The target is a glycosyltransferase 2-like domain-containing protein from Candidatus Altarchaeales.

Target sequence, possibly a single domain: MDKKISIIIPAYNEEKYIETTLSKLKEIKNREYENLEILVVENGSTDMTYEISKRYADADKNFKAFHLGKASAAIATNFGAKQATGEILMDTYTF

Starting antibody Fv, numbered sequentially along each chain: VH: EVQLQQSGPDLVKPGASVKISCKTSGYTYKFYTFHWVKQSHGKSLEWIGGILLILDKISYNQKFKDKATMTVDKSSSTGYMELRSLTSEDSAVYYCTRADLSEPLTIGFAYWGQGTLVTVSS VL: DIQMTQTTSSLSASLGDRVTITCSASQGIYQFLNWYQQKPDGTVKLLIYYASKLASGVPSRFSGSGSGTDYSLTISNLEPEDIATYYCQQSSSRPYTFGGGTKLEIK

Here is the predicted structure of the unmutated complex.
């Protein structure tokens, strides 16, 4: 009934904000829209962005974390789109 | 069918503020973004900023960060943009838009309001 | 900021013609290129997203192509309702930016 939604999150040096983002998405998955896949595509961070994201992916199979070398948000978004399994894709293009 | 209904035209004095509303219909989930776009007479379109509703994140075009304030009232499915310290350069049509879900990438502004004319008098 | 350039500001064509409108970016935009139609009354519609994907409800006579910095919109078999201004827009990098527009008139 509910279509699978994939949320693609390009991330670069977001250690201060990424856990807030992921915890909010986990709560939405648990309480509002269960058929949700979250893909963090880290693109060359020098901080804890990937490590935080991987912790979510290791704990919950609805979350996936990818680590690219130095790239752009556009490249990271296109990469995430290729990895996504959802019928509907949404990119968050880091705000 | 998704529709965006904007508030009517405003004639305002220099130095004043104006607040434009944009009500969306057909809202069921917060898996979209709202955006605001400026079109000065005879000129191209300029992106003012956007709101990612699912995460309550706001992004402004640097050009407009000191001019515009965007907010959303989720209970009424209404977005707002306030323009402050108005000058003649702010006279324009302002559009709200919605970037919506589609296969596979949802990065186009799929739905547009009818536009709100703001005229700053002399 | 990524500058989007539509070198043709105005274009005149006959009903039934094939028309191509071009758009170039100041740097690569990785297919994050959209096309919009603005009717004379100000109504704006998304025609093409992600360079070549047709938006819902848009006639198949509209198509988009391109890569890197160079993109185009093609309208085959021009119809009277195609009188409009056409804008390209990149969504590869913030701020999102629009081309200057190409006004299409029918003879």
């Amino acid at each position: 009934m509910d279509k699978k939604i994939s949320i693609i999150i390009p991330a670069y040096n977001e250690e201060k904000y990424i856990e807030t983002t992921l915890s909010k998405l986990k709560e939405i998955k648990n309480r509002e829209y269960e058929n949700l896949e979250i893909l963090v595509v880290e693109n060359g961070s020098t901080d804890m962005t990937y490590e935080i994201s991987k912790r979510y992916a290791d704990a919950d199979k609805n979350f996936k974390a990818f680590h690219l070398g130095k790239a752009s948000a556009a490249i990271a978004t296109n990469f995430g789109a290729k990895q996504a399994t959802g019928e509907i894709l949404m990119d968050t293009y880091t705000f | 069918e998704v529709q965006l209904q904007q508030s009517g035209p405003d004639l305002v004095k220099p130095g004043a503020s104006v607040k434009i509303s944009c009500k969306t219909s057909g809202y069921t989930y917060k898996f979209y973004t709202f955006h605001w776009v400026k079109q000065s007479h005879g000129k191209s379109l300029e992106w003012i900023g956007g709101i990612l509703l699912i995460l309550d994140k706001i992004s402004y075009n640097q050009k407009f960060k000191d001019k515009a304030t965007m907010t959303v009232d989720k209970s009424s499915s209404t977005g707002y943009m306030e323009l402050r310290s108005l000058t003649s350069e702010d006279s324009a049509v302002y559009y709200c838009t919605r970037a919506d879900l589609s296969e596979p990438l949802t990065i186009g502004f799929a739905y547009w309001g009818q536009g709100t004319l703001v005229t700053v008098s002399s | 900021d990524i500058q989007m350039t539509q070198t043709t500001s105005s274009l005149s064509a006959s009903l039934g013609d094939r028309v191509t409108i071009t758009c170039s970016a100041s740097q690569g935009i990785y297919q994050f290129l959209n096309w919009y139609q603005q009717k004379p009354d100000g109504t704006v519609k998304l025609l093409i997203y992600y360079a070549s994907k047709l938006a819902s409800g848009v006639p198949s006579r509209f198509s988009g192509s391109g890569s890197g910095t160079d993109y185009s919109l093609t309208i085959s078999n021009l119809e009277p309702e195609d009188i409009a201004t056409y804008y390209c827009q990149q969504s590869s990098s913030r701020p999102y930016t629009f081309g200057g527009g190409t006004k299409l008139e029918i003879k």

All structures and binding effects here are computed estimates that await experimental confirmation.

## Variant 1

The starting design is the first reference, and it receives heavy-chain T106S and light-chain S92A. The threonine grazes target L89, M90 and D91, while the light-chain serine brushes target A74 and Y93.

With these swaps, the predicted association with the target improves. S106 makes no lasting contact, and A92 keeps the same faint ones, so the contacts do not explain the gain. Both swaps are carried forward in a new reference.

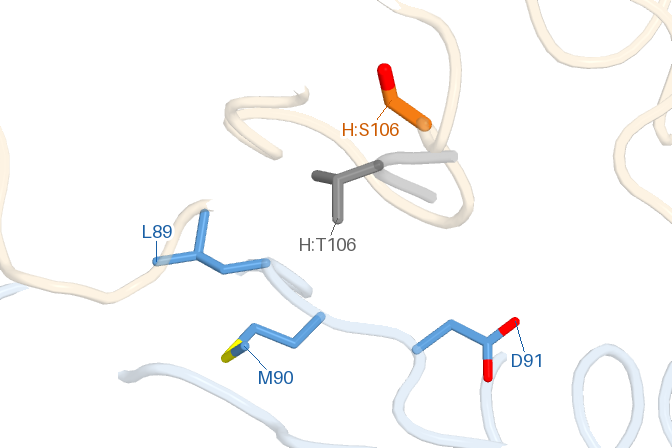
Heavy-chain T106S is shown with the old side chain gray, the new one orange, and target L89, M90 and D91 blue. Here and below, any dashes link polar atoms that lie close in one sampled model; the description keeps to bonds found in a majority of the models.

## Variant 2

Heavy-chain I107R is paired with light-chain Y96F. The isoleucine, in CDR-H3, only just reaches target D91, and the tyrosine grazes target Y93.

In this variant, modelled recognition of the target is better. R107 forms a salt bridge with target D91, hydrogen-bonds to T77 and lies against Y93, whereas light-chain F96 has no steady partner. Heavy-chain S102 also gains a backbone-to-backbone hydrogen bond with target L89. Placing a long, positive side chain beside an acidic one is the likeliest source of the gain, though neither swap is tested alone. Both enter the reference.

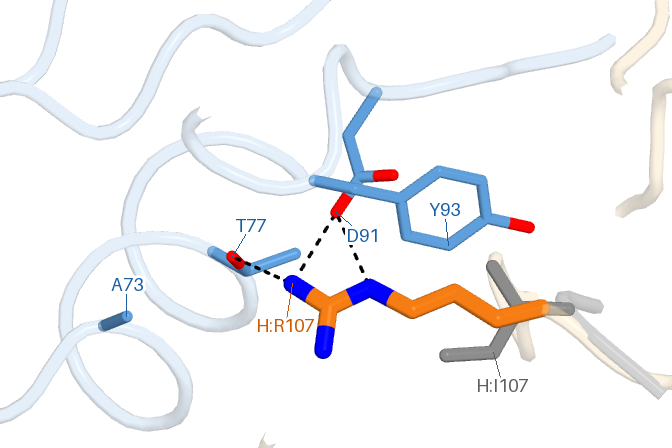
Heavy-chain I107R is shown with target A73, T77, D91 and Y93.

## Variant 3

Heavy-chain E103K reverses a charge at the edge of target E87 and L89. Light-chain Y50H replaces a ring that rests against target N78 and hydrogen-bonds to it.

The binder carrying both is predicted to match the reference in binding the target. K103 leans on target E87 without forming a salt bridge, while H50 keeps the hydrogen bond but loses the packing. The changes may be minor or may cancel. Neither is kept.

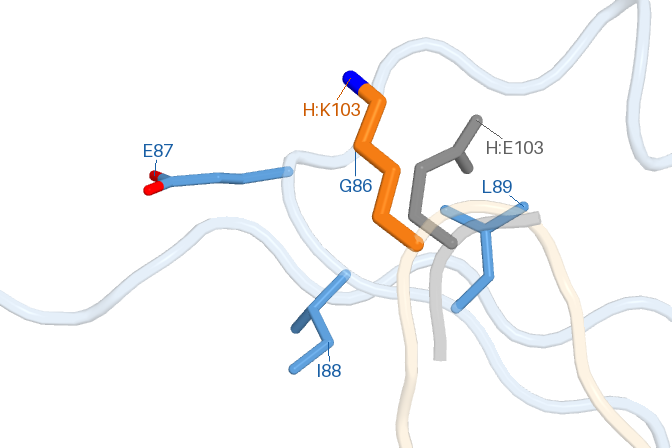
Heavy-chain E103K appears beside target G86, E87, I88 and L89.

## Variant 4

The swaps are heavy-chain I54Q and light-chain Y30F. I54 sits against target M90; Y30 covers target A74 and I75 and has a backbone hydrogen bond to N78.

Here, predicted binding suffers greatly. Q54 only skims target K24 and I28, while F30 preserves the tyrosine's contacts. Heavy-chain K30 and F31 also lose contacts. A polar amide probably suits the hydrophobic surface around target M90 poorly, although the missing tyrosine hydroxyl may matter too. The reference stands.

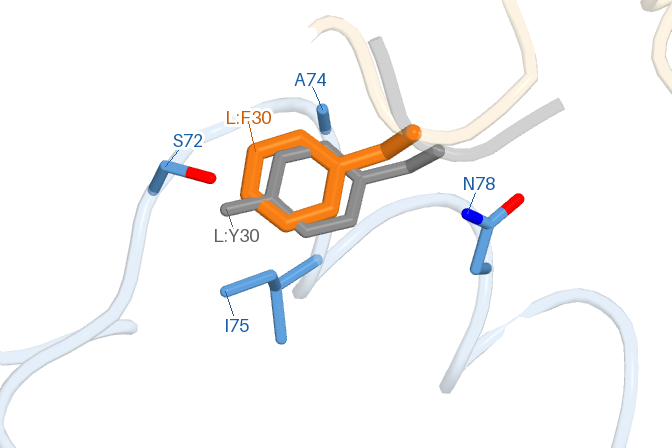
Light-chain Y30F is drawn with target S72, A74, I75 and N78.

## Variant 5

Heavy-chain L105G and R107V both alter CDR-H3. The leucine nestles among target T77, L89, M90 and D91, and the arginine engages target T77, D91 and Y93.

Given these swaps, the model expects sharply diminished binding. G105 retains only a trace of contact with target L89, and V107 has no stable partner. The loop gives up hydrophobic packing and a salt bridge together, and both losses probably count. The swaps are discarded.

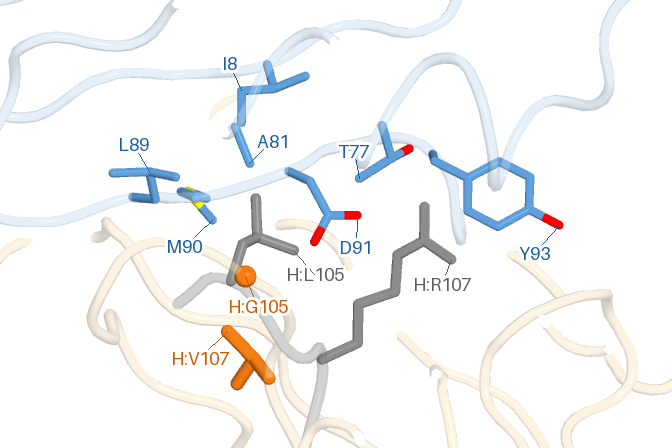
Heavy-chain L105G and R107V are shown with target I8, T77, A81, L89, M90, D91 and Y93.

## Variant 6

Heavy-chain K30R and L105V come with light-chain Y30R. The lysine forms a salt bridge with target E32, the leucine contacts target T77 and L89 through D91, and the tyrosine meets target A74, I75 and N78.

For this variant, binding is predicted to deteriorate severely. Heavy-chain R30 preserves the salt bridge, but V105 loses steady contact, and light-chain R30 merely brushes target A74 and Y93. Lost packing at these two sites is the likely cost, and the reference is unchanged.

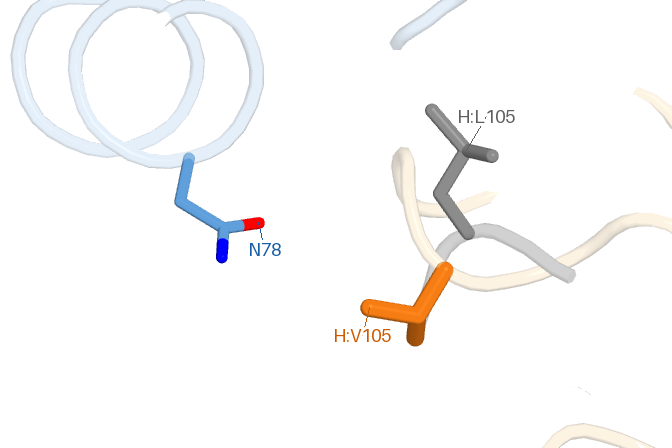
Heavy-chain L105V is shown with target N78, with the old binder superimposed on the new pose.

## Variant 7

Heavy-chain R107I restores the starting residue in place of the arginine that engages target T77, D91 and Y93. Light-chain A92M enlarges a residue that grazes target A74.

With this pair, the computed association deteriorates markedly. M92 makes fuller contact with target A74, but I107 scarcely reaches target D91 and can supply neither salt bridge nor side-chain hydrogen bond. This supports the reading of variant 2, although the methionine could carry its own cost. Neither swap is retained.

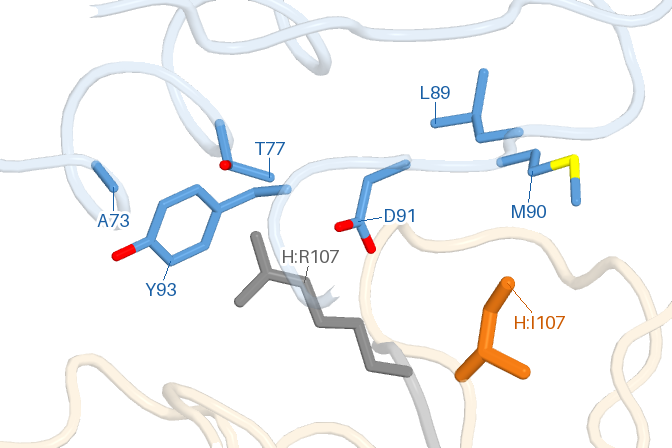
Heavy-chain R107I appears with target A73, T77, L89, M90, D91 and Y93.

## Variant 8

Heavy-chain S102G changes the residue whose backbone pairs with that of target L89. Heavy-chain R107L replaces the salt-bridge partner of target D91.

In this variant, predicted recognition is poorer. L107 still lies against target D91 but cannot complement its charge, and G102 loses the backbone bond, only brushing target I88. Glycine has the atoms for that bond, so added loop flexibility may be responsible for its loss. The reference remains.

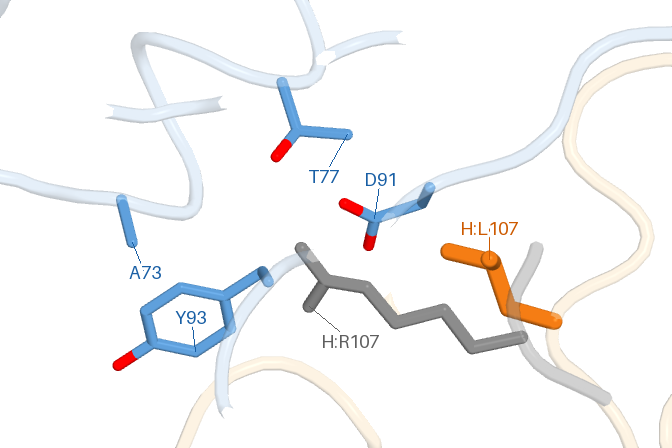
Heavy-chain R107L is drawn with target A73, T77, D91 and Y93.

## Variant 9

Heavy-chain K30Q and L101D accompany light-chain Y30F. The lysine pairs with target E32, the leucine fits among target I5, I88, L89 and M90, and the tyrosine meets target A74, I75 and N78.

This binder is predicted to underperform the reference by a wide margin. Q30 trades the salt bridge for a hydrogen bond, D101 contacts only target M90, and F30 loses the bond to target N78. A carboxylate in a hydrophobic patch is probably costly, because it sheds water without gaining a partner. All three swaps are dropped.

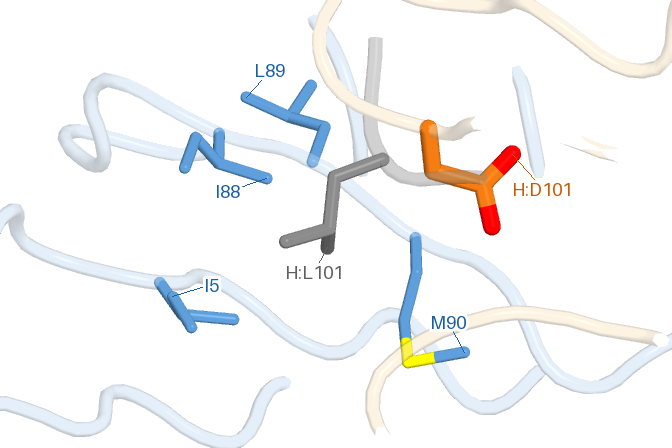
Heavy-chain L101D is shown with target I5, I88, L89 and M90.

## Variant 10

Heavy-chain F31Y adds a hydroxyl to a CDR-H1 ring surrounded by target I5, I7, I28, Y33, L36 and M90. Heavy-chain L101I moves the branch point of the side chain touching target I5, I88, L89 and M90.

Modelled binding suffers heavily with this pair. Y31 exchanges its hydrophobic contacts for a hydrogen bond to target E32. I101 holds only target I88, and heavy-chain S102 loses its backbone bond. Close shape matching seems to matter here, so even conservative swaps can be disruptive. Neither is kept.

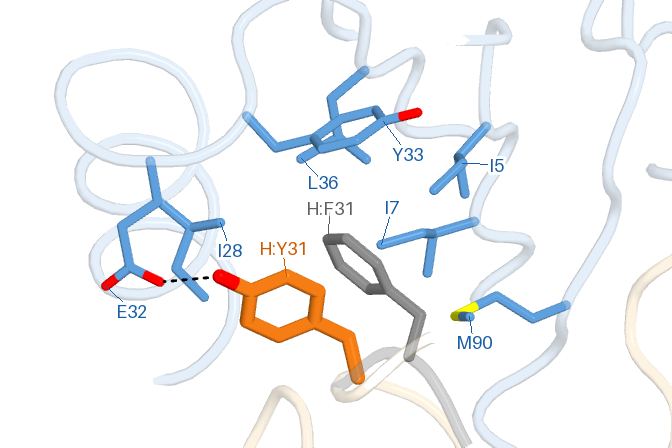
Heavy-chain F31Y appears with target I5, I7, I28, E32, Y33, L36 and M90.

## Variant 11

Heavy-chain Y29D and T33I both lie in CDR-H1. The tyrosine rests on target Y33, while the threonine has no consistent contact in the reference.

Given these swaps, the model expects greatly diminished binding. D29 loses touch with the target, and I33 gains contact with target F95. The new negative charge may sit badly near target E32, or isoleucine may crowd its neighbours, but the contacts leave the cause open. The reference stands.

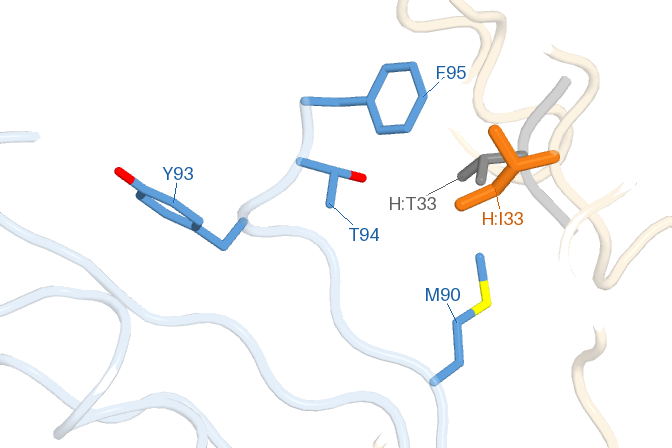
Heavy-chain T33I is drawn with target M90, Y93, T94 and F95.

## Variant 12

Heavy-chain L101F joins light-chain Y50K and R94E. L101 fills the patch around target I5 and I88 through M90, Y50 engages target N78, and R94 lies against target T94 and hydrogen-bonds to its backbone.

For this variant, binding is expected to deteriorate. F101 contacts only target I88, and heavy-chain S102 again loses its backbone bond. K50 keeps only the hydrogen bond, and E94 only the packing. The rigid ring plausibly fits less well than leucine, though the light-chain swaps may contribute. None is carried forward.

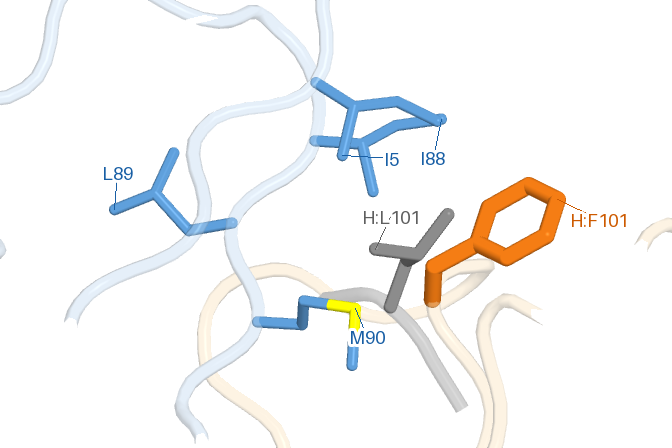
Heavy-chain L101F is shown with target I5, I88, L89 and M90.

## Variant 13

Heavy-chain Y29K and K57R are combined with light-chain R94L. Y29 touches target Y33, K57 hydrogen-bonds to target T21 and contacts F95, and R94 bonds to the backbone of target T94.

With these swaps, the predicted association improves. K29 has no steady contact, R57 preserves the lysine's interactions, and L94 settles against target F95. That hydrophobic pairing may outweigh the lost hydrogen bond, though no swap is isolated. The ring at heavy-chain 29 appears dispensable, so its loss alone is unlikely to explain variant 11. All three swaps enter the reference.

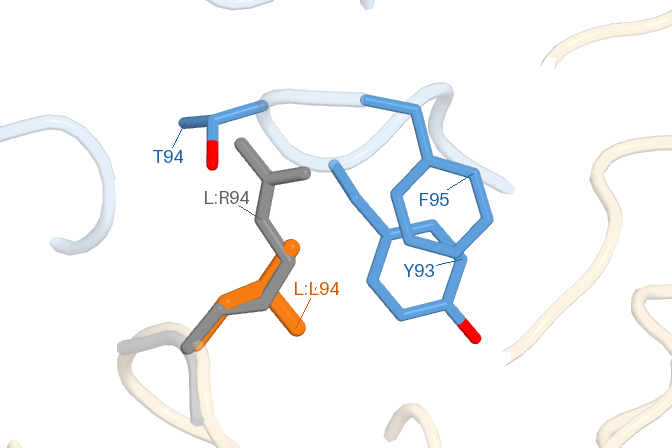
Light-chain R94L appears beside target Y93, T94 and F95.

## Variant 14

Light-chain Y30L and F96V replace aromatic rings with branched side chains. Y30 meets target A74, I75 and N78, and F96 now rests against target Y93.

In this variant, computed recognition is much poorer. L30 keeps the tyrosine's contacts, but V96 hardly reaches target Y93, and heavy-chain L101 loses target I5 and L89. Valine may be too short to replace the ring, though a cost at light-chain 30 cannot be excluded. Both swaps are dropped.

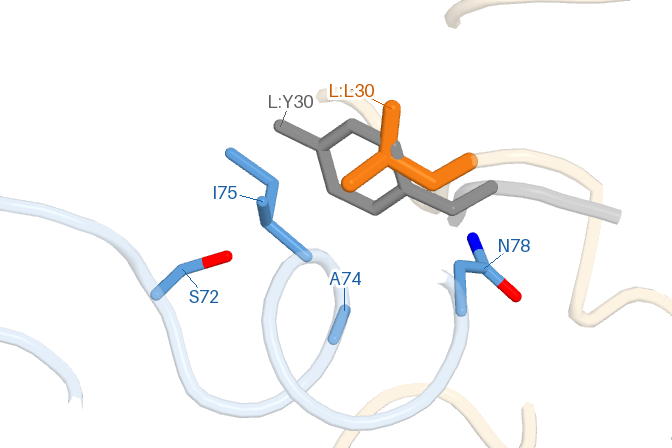
Light-chain Y30L is drawn with target S72, A74, I75 and N78.

## Variant 15

The heavy chain receives I54W, S59Y and L101I. In the reference, I54 contacts target I7 and M90, S59 contacts target F95, and L101 spans target I5 and I88 through M90.

The resulting binder is predicted to underperform the reference badly. W54 adds target L25 to its contacts, while Y59 meets target Y93 and hydrogen-bonds to the backbones of T92 and T94. However, I101 retains only target M90, and heavy-chain S102 loses its backbone bond. The new contacts seemingly fail to offset a disturbed CDR-H3, or the larger rings themselves strain the fit. The reference is unchanged.

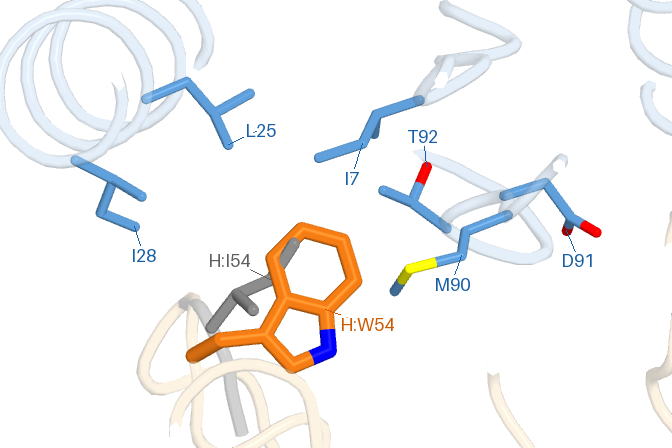
Heavy-chain I54W is shown with target I7, L25, I28, M90, D91 and T92.

## Variant 16

Heavy-chain L55I is paired with light-chain Y30F. The leucine touches target T92 and the helix bearing T21, K24 and L25; the tyrosine meets target A74, I75 and N78.

Predicted binding suffers greatly in this case. I55 loses target T92 but keeps the helix contacts and adds a backbone hydrogen bond to K24. F30 retains the tyrosine's contacts. These modest changes do not explain so large a decline, although every variant containing light-chain Y30F fares similarly. Neither swap is kept.

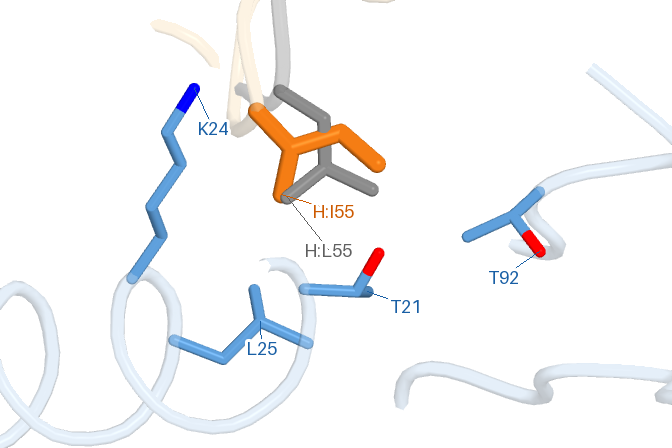
Heavy-chain L55I appears with target T21, K24, L25 and T92.

## Variant 17

Heavy-chain F31L and L101I alter residues that both contact target I5 and M90. The phenylalanine also reaches target I7 and Y33, and the leucine target I88 and L89.

Given these swaps, the model expects diminished binding. L31 holds only target Y33 and M90, and I101 only target I88 and M90. Heavy-chain K30 also ends up near the like-charged target R31. Thinner coverage of the hydrophobic strands is the likely reason, and the reference stays.

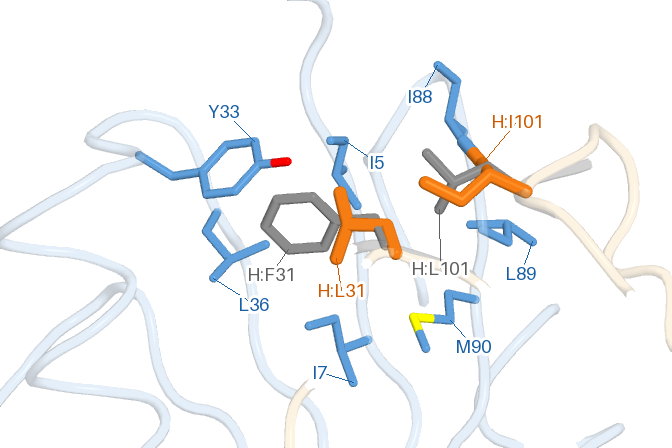
Heavy-chain F31L and L101I are drawn with target I5, I7, Y33, L36, I88, L89 and M90.

## The final design

Variant 13 is the best overall, with a confidently modelled interface and predicted binding far better than that of the starting design. It carries heavy-chain Y29K, K57R, T106S and I107R, and light-chain S92A, R94L and Y96F.

Final sequence: VH: EVQLQQSGPDLVKPGASVKISCKTSGYTKKFYTFHWVKQSHGKSLEWIGGILLILDRISYNQKFKDKATMTVDKSSSTGYMELRSLTSEDSAVYYCTRADLSEPLSRGFAYWGQGTLVTVSS VL: DIQMTQTTSSLSASLGDRVTITCSASQGIYQFLNWYQQKPDGTVKLLIYYASKLASGVPSRFSGSGSGTDYSLTISNLEPEDIATYYCQQSASLPFTFGGGTKLEIK

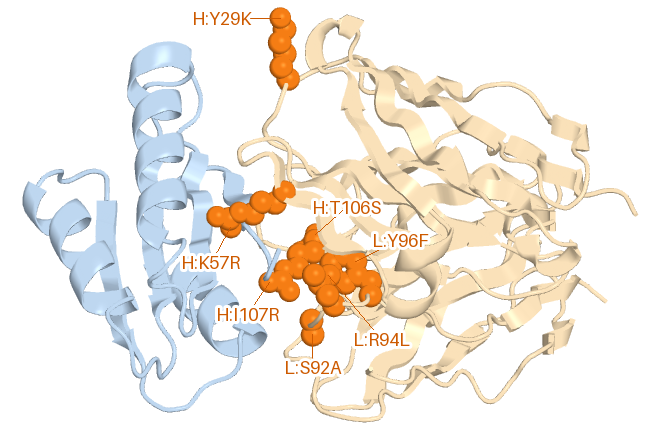
The final complex is shown with the target pale blue, the binder pale orange, and side chains that differ from the start as orange spheres.

## What this target wants

The predictions favor closely fitted hydrophobic side chains over the target strands bearing I5, I7 and I88 through M90: heavy-chain F31, I54, L101 and L105. Around this core, they favor heavy-chain R107 opposite target D91 and T77, a positive charge at heavy-chain 30 opposite target E32, and backbone pairing between heavy-chain S102 and target L89.

Heavy-chain L55 and R57 engage the helix around target T21. Light-chain aromatics Y30, F32 and Y50 cover the target helix from A74 to N78, with histidine apparently tolerated at position 50. Nonpolar light-chain L94 and F96 meet target F95 and Y93.

Because the swaps come in groups, individual assignments remain inferences. Taken together, the predictions argue against removing the charge at heavy-chain 107, shrinking heavy-chain 105, adding polar groups to the hydrophobic core, or replacing heavy-chain L101 or light-chain Y30, even with close chemical relatives.